# Ranking nanobody variants against human IgGFc-binding protein

Target, human IgGFc-binding protein (FCGBP): AECQAWGDPHYVTLDGHRFNFQGTCEYLLSAPCHGPPLGAENFTVTVANEHRGSQAVSYTRSVTLQIYNHSLTLSARWPRKLQVDGVFVTLPFQLDSLLHAHLSGADVVVTTTSGLSLAFDGDSFVRLRVPAAYAGSLCGLCGNYNQDPADDLKAVGGKPAGWQVGGAQGCGECVSKPCPSPCT

Starting nanobody, numbered sequentially: QVQLVESGGALVQPGGSLRLSCAASGFTFSDEMMRWYRQAPGKEREWVATINPSGLYTGYEDSVKGRFTISRDDARNTVYLQMNSLKPEDTAVYYCAKEEWDEAVDHWGQGTQVTVSS

Backbone model:
């Protein structure tokens, strides 16, 4: 299944639940809640969001995948580039038999041997593909991966901001700067 | 098997317009990110434009923004590139491509030649 964050931003969970969320902090996109299923690799995907002129909406600035004790970061600040453990690498990139990263259009695409795959267009569009082995075990903005879109935000009481994992308190949640009402 | 067949390439004068077409088969076209690439003689293939399955997301390389428009027609399994205000720098073979996640490169077709010259 595929989870997406795109535009300002629109989210589609692994279960097909659609919602909008304009926070500007760092959030958990997906990770196993209580460790991975037996035989599956542990991972964490987080996003850092920002305003880009309008205070009414936000955009994904960067996405970070932690897997295999490595940290891979894709960012709008350096499109078409990849940092591995804080160091820029040359694309296409191969890390042993564990993962491969390459360019596809504007996207940097990371594909792992565990079946997890991530793409970011260097601007705001994140796509995360998660193999079925993780079904029922996941938390974050991408939902719990149980084929029921209705319960994907239940663990945070329907409030996507409950998945905040970084940033100053009130970052994008209206503590350190004015939070405009959504405007169309 | 995936097939992509580009057409519509021609010789045009600077400032002219041209529309490229790409007929696709061998996959579920409506589910796929589609792209255009181009390759000028002696240069590496470069990304030009992308369109997502719904058509609501499009992306463009900086040098073509505002001049080129990618579109798709799912009923005809066809992706288009409308090229306006053509410049000699746009001279290249243009390739339609289907996104691939598990391979090091996208799937692309045979290409169609666009030449912008006085």

All structures and outcomes described here were computed predictions, with no affinities measured.

## p.Met33Gln and p.Glu103Leu

In the starting nanobody, CDR1 Met33 rested against target Phe125 and Arg127, while CDR3 Glu103 hydrogen-bonded through its backbone to target His102. The variant with glutamine and leucine at these positions scored far below the start, which remained the working design. No reliable binding pose emerged, and neither mutation could be blamed separately.

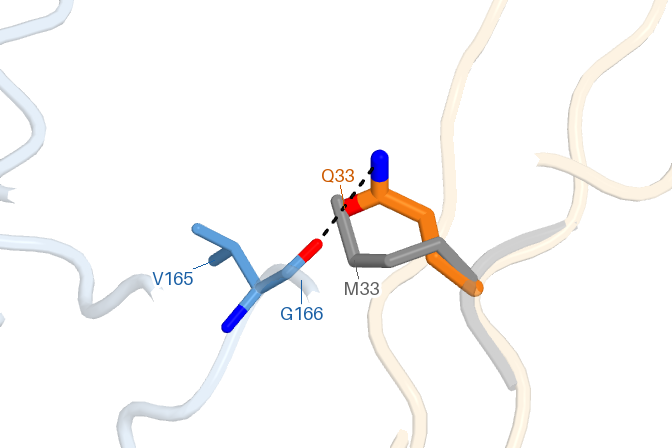
Close-up of p.Met33Gln with the old binder overlaid on the new pose, showing the old side chain in gray, the new in orange, and target Val165 and Gly166 in blue. These views use one predicted model apiece and draw its polar contacts as dashes; the discussion ignores those that don't recur across predictions.

## p.Glu103Thr and p.Ala104Thr

Threonines replaced binder Glu103 and its neighbor Ala104, which grazed target His102 and Leu103. The pair was predicted to diminish binding sharply and was dropped. The complex could not be modelled with confidence; adjacent β-branched residues may have restricted the shape of CDR3.

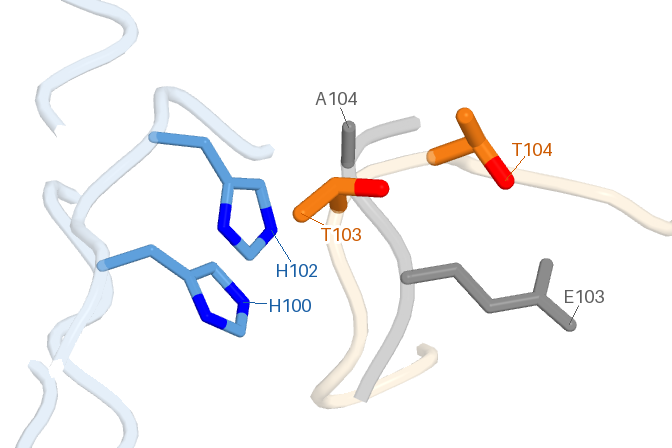
Mutations p.Glu103Thr and p.Ala104Thr beside target His100 and His102.

## p.Met33Leu

Binder Met33, lying against target Phe125 and Arg127, became the similarly sized leucine. This single mutation was predicted to be very harmful, so methionine stayed. The variant had no dependable pose. Hydrophobicity alone seemed insufficient here, perhaps because branched leucine could not fit where flexible methionine did.

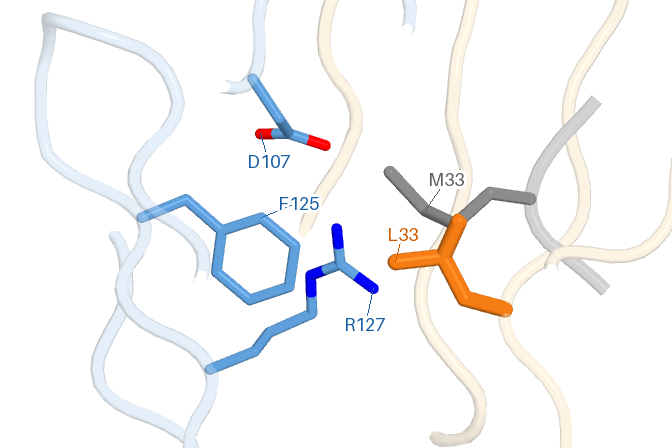
Mutation p.Met33Leu with target Asp107, Phe125 and Arg127.

## p.Met33Phe and p.Val105Phe

Phenylalanine replaced both binder Met33 and CDR3 Val105, the latter having no consistent target contact. The variant outperformed the start in silico and became the working design.

Binder Phe33 kept methionine's partners, target Phe125 and Arg127, while binder Phe105 found no lasting contact. Elsewhere, binder Trp101 lost its backbone hydrogen bond to target Thr111. A flat ring can lie against both aromatic and guanidinium groups, making Phe33 a plausible contributor, but the two mutations were not tested separately.

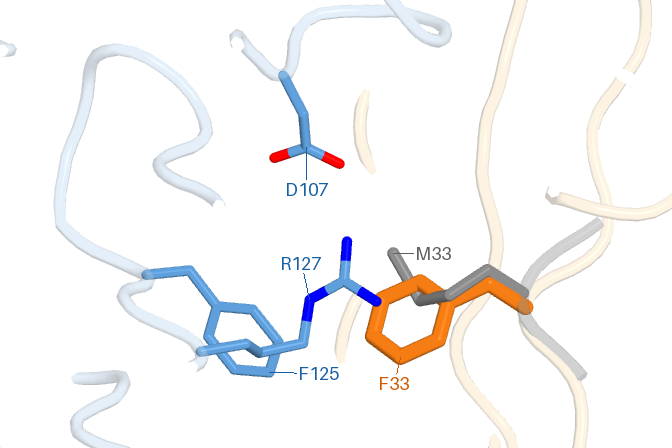
Mutation p.Met33Phe with target Asp107, Phe125 and Arg127.

## p.Trp101Tyr and p.Phe105Val

CDR3 Trp101, which covered target Val109, Ser117, Leu118, Ala119, Arg127 and Arg129, became tyrosine, and binder Phe105 reverted to valine. Scoring far below the working design, the variant was set aside. Its placement on the target was uncertain. The smaller ring may have covered this broad patch poorly, although the reversion could also have mattered.

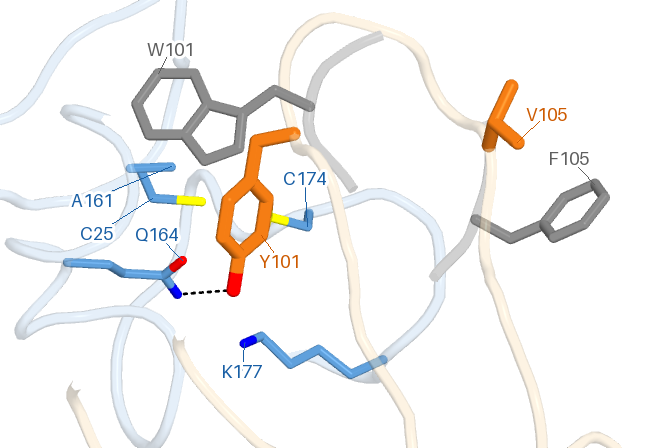
Mutations p.Trp101Tyr and p.Phe105Val, with the old binder overlaid on the new pose and target Cys25, Ala161, Gln164, Cys174 and Lys177 drawn.

## p.Phe33Ala and p.Phe105Val

Alanine removed the binder ring that met target Phe125 and Arg127, again alongside the reversion at binder position 105. The combination underperformed badly in silico, gave no trustworthy pose and was discarded. A methyl group was probably too short to reach those target side chains.

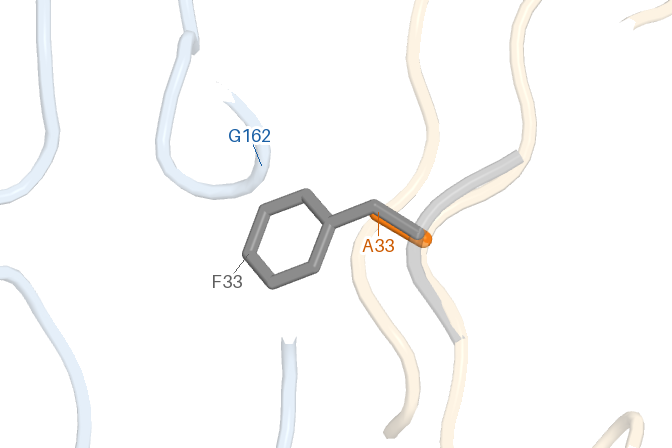
Mutation p.Phe33Ala and target Gly162, with the old binder overlaid on the new pose.

## p.Phe33Gln and p.Phe105Val

The same reversion was paired with glutamine at binder position 33, opposite target Phe125 and Arg127. A large loss of binding was predicted, and the working design kept both phenylalanines. No convincing complex formed in the model. This variant differed from the start only at position 33, suggesting that a polar amide could not stand in for methionine despite its similar length.

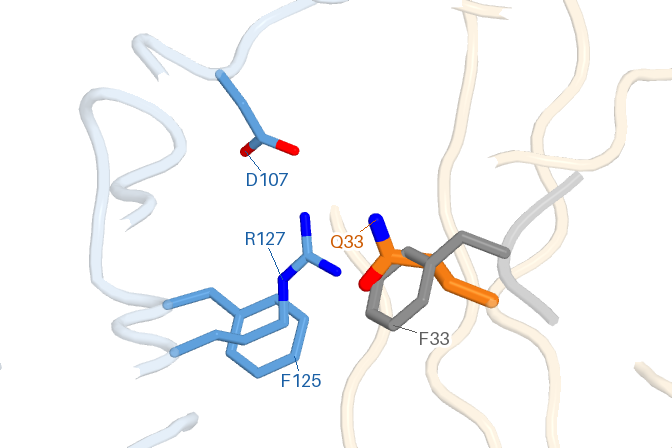
Mutation p.Phe33Gln with target Asp107, Phe125 and Arg127.

## p.Ala104Gly

Binder Ala104, in light contact with target His100, His102 and Leu103, was trimmed to glycine. The mutation was predicted to boost binding and joined the working design.

Gly104 still brushed both histidines, while binder Glu103 lost its backbone hydrogen bond to target His102. These contacts did not explain the gain. Glycine allows backbone angles unfavorable to alanine, so the loop may have relaxed.

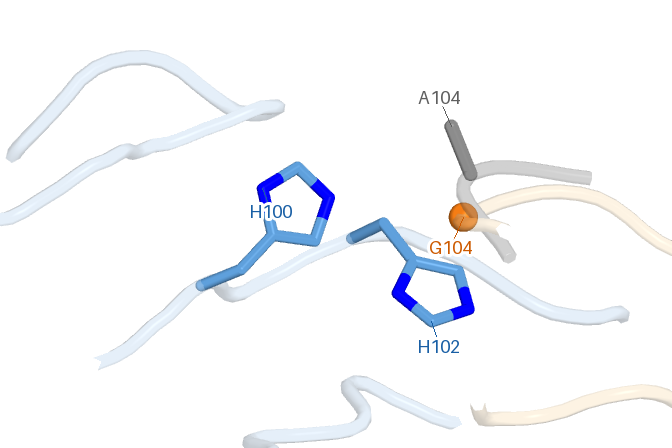
Mutation p.Ala104Gly beside target His100 and His102.

## p.Gly59Asp and p.Asp106Tyr

CDR2 Gly59, which had no regular target partner, became aspartate, and CDR3 Asp106, hydrogen-bonded to target Ser104, became tyrosine. Together they were predicted to be strongly harmful, and neither was kept. The pose was too uncertain to interpret. Tyrosine might have crowded target Ser104, or the new carboxylate might have been repelled by target Asp121 and Asp123.

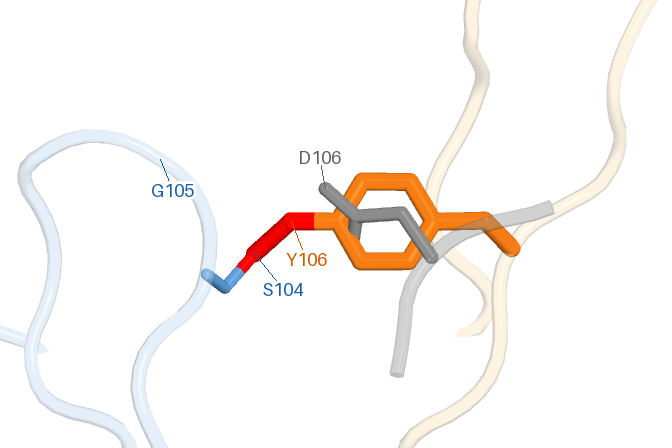
Mutation p.Asp106Tyr with target Ser104 and Gly105.

## p.Glu100Lys

Lysine reversed the charge of CDR3 Glu100, which by then only skimmed target His102. This variant scored below the working design and was not retained. Lys100 kept the same faint contact, and binder Asp106 gained packing against target Ser104. The contacts offered no clear cause, though the charge reversal may have unsettled the loop.

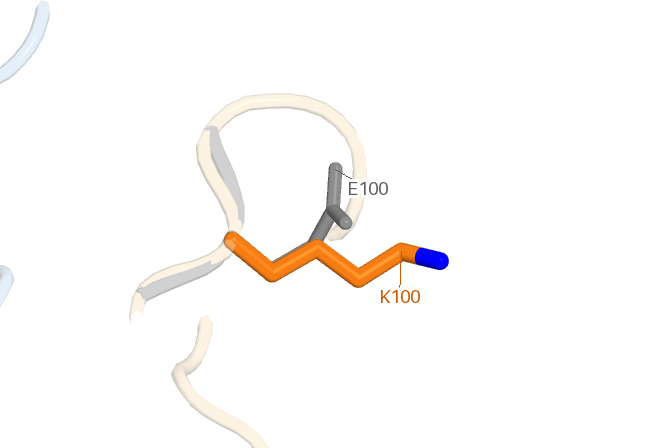
Mutation p.Glu100Lys, with no target residue near enough to draw.

## p.Gly59Lys and p.Asp102Tyr

Binder Gly59, still without a steady partner, became lysine, while CDR3 Asp102, just within reach of target Thr111, became tyrosine. The variant scored above the working design, and both mutations were carried forward.

Lys59 lay against target Ala106 and Asp121, and Tyr102 settled onto target Thr111. Both longer side chains added contact, and the more positive charge may have suited the site's aspartates, although Lys59 formed no salt bridge. Either mutation, or both, could have supplied the benefit.

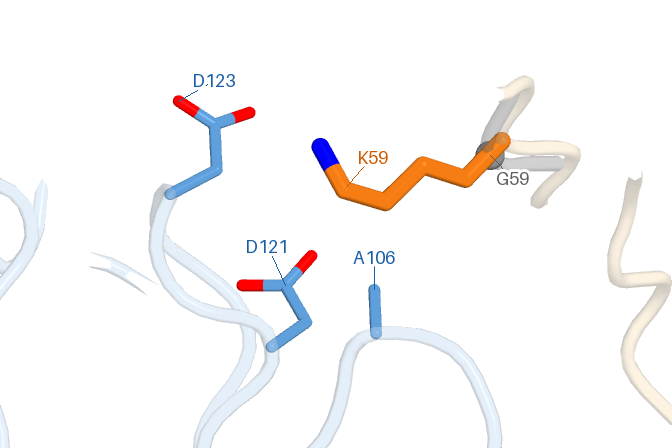
Mutation p.Gly59Lys with target Ala106, Asp121 and Asp123.

## p.Glu99Tyr and p.Phe105Leu

CDR3 Glu99 formed a salt bridge with target Arg127 but sat near the like-charged target Asp107. It became tyrosine, while binder Phe105, now grazing target His102, became leucine. The pair underperformed in silico, leaving the working design unchanged.

Tyr99 hydrogen-bonded to target Asp107 and leaned on Arg127, whereas Leu105 made no stable contact. The changes spread: among others, binder Lys59 gained a salt bridge to target Asp123, and binder Tyr37 lost its hydrogen bond to the target Gly105 backbone. Losing that bond and the Arg127 salt bridge may have outweighed the gains, with leucine's share unresolved.

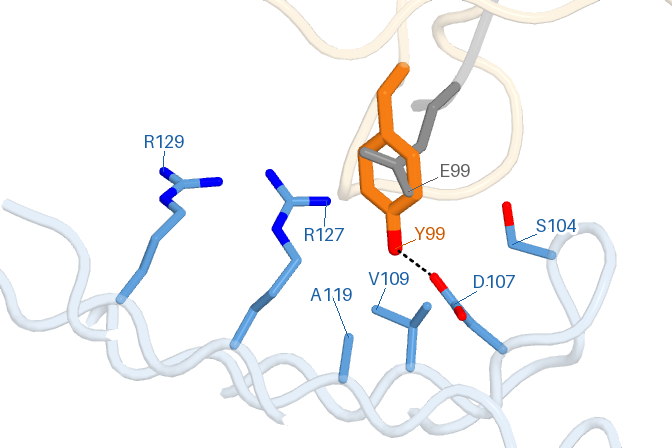
Mutation p.Glu99Tyr with target Ser104, Asp107, Val109, Ala119, Arg127 and Arg129.

## p.Lys59Asn and p.Trp101Glu

Asparagine replaced binder Lys59, next to target Ala106 and Asp121, and glutamate replaced binder Trp101, over the patch spanning target Val109 and Arg129. Predicted binding fell steeply, and both mutations were dropped. No credible pose was found. Despite the nearby target arginines, a carboxylate probably could not replace the indole's broad surface, though losing the lysine may have added to the cost.

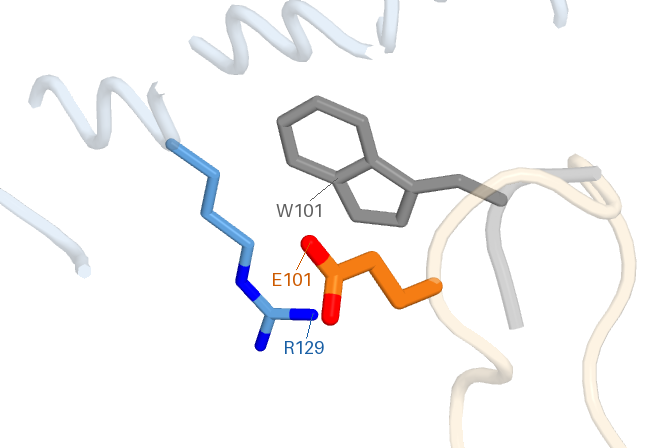
Mutation p.Trp101Glu and target Arg129, with the old binder overlaid on the new pose.

## p.Trp101Tyr

Binder Trp101, spread across the same target strands, became tyrosine with no accompanying mutation. The variant scored far below the working design, so tryptophan stayed.

Tyr101 touched target Ser104, Val109, Ala119, Arg127 and Arg129, and hydrogen-bonded to target Asp107, Arg127 and, through its own backbone, His102. It no longer reached target Ser117 or Leu118. The new polar bonds apparently failed to compensate for the fit of the larger, less polar ring.

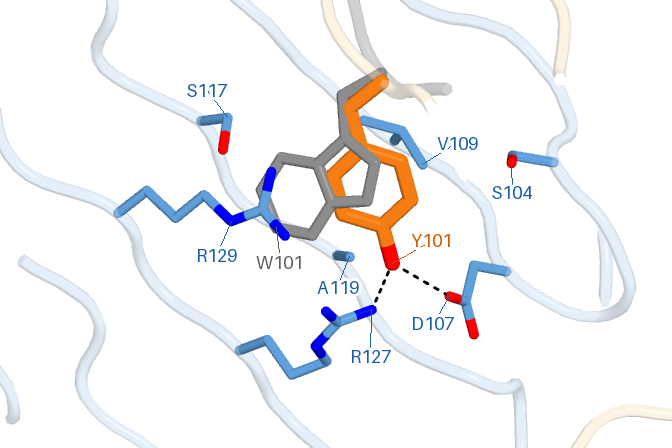
Mutation p.Trp101Tyr with target Ser104, Asp107, Val109, Ser117, Ala119, Arg127 and Arg129.

## The resulting design and the target's preferences

The top-ranked design combined p.Met33Phe, p.Gly59Lys, p.Asp102Tyr, p.Ala104Gly and p.Val105Phe. It scored far above the start, with a confidently predicted interface.

Its sequence: QVQLVESGGALVQPGGSLRLSCAASGFTFSDEFMRWYRQAPGKEREWVATINPSGLYTKYEDSVKGRFTISRDDARNTVYLQMNSLKPEDTAVYYCAKEEWYEGFDHWGQGTQVTVSS

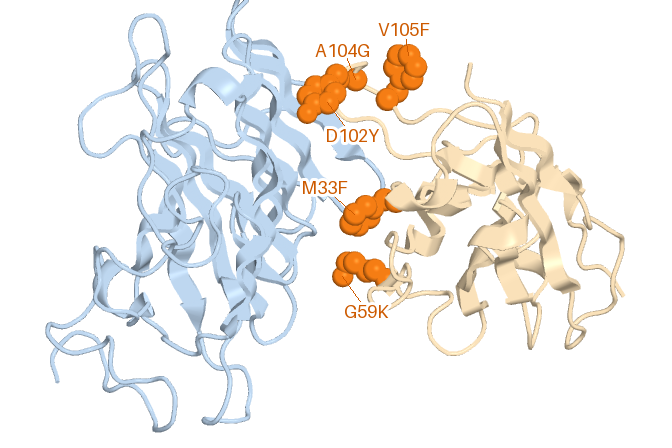
The whole complex, with the target in pale blue, the binder in pale orange and side chains differing from the start as orange spheres.

The predictions favored aromatic cover over the target's strands: binder Trp101 across the patch around target Val109 and Ala119, and binder Phe33 against target Phe125 and Arg127. They also favored glycine at binder position 104 and the pairing of binder Lys59 with Tyr102. Binder Phe105 arrived with Phe33, and its own role remained unclear.

Polar contacts surrounded this core. Binder Arg35 and Glu99 formed salt bridges with target Asp107 and Arg127, respectively. Binder Arg35 and Asp106 hydrogen-bonded to target Ser104, and binder Tyr57 to target Asp121, while framework Tyr37 and Trp47 held the target loop at Gly105 and Ala106.

The predictions disfavored leucine, alanine or glutamine at binder position 33, smaller replacements for Trp101, and lysine at 100. Paired mutations also argued, less directly, against replacing binder Glu99, Glu103 or Asp106. Overall, they favored preserving aromatic fit over trading it for extra hydrogen bonds.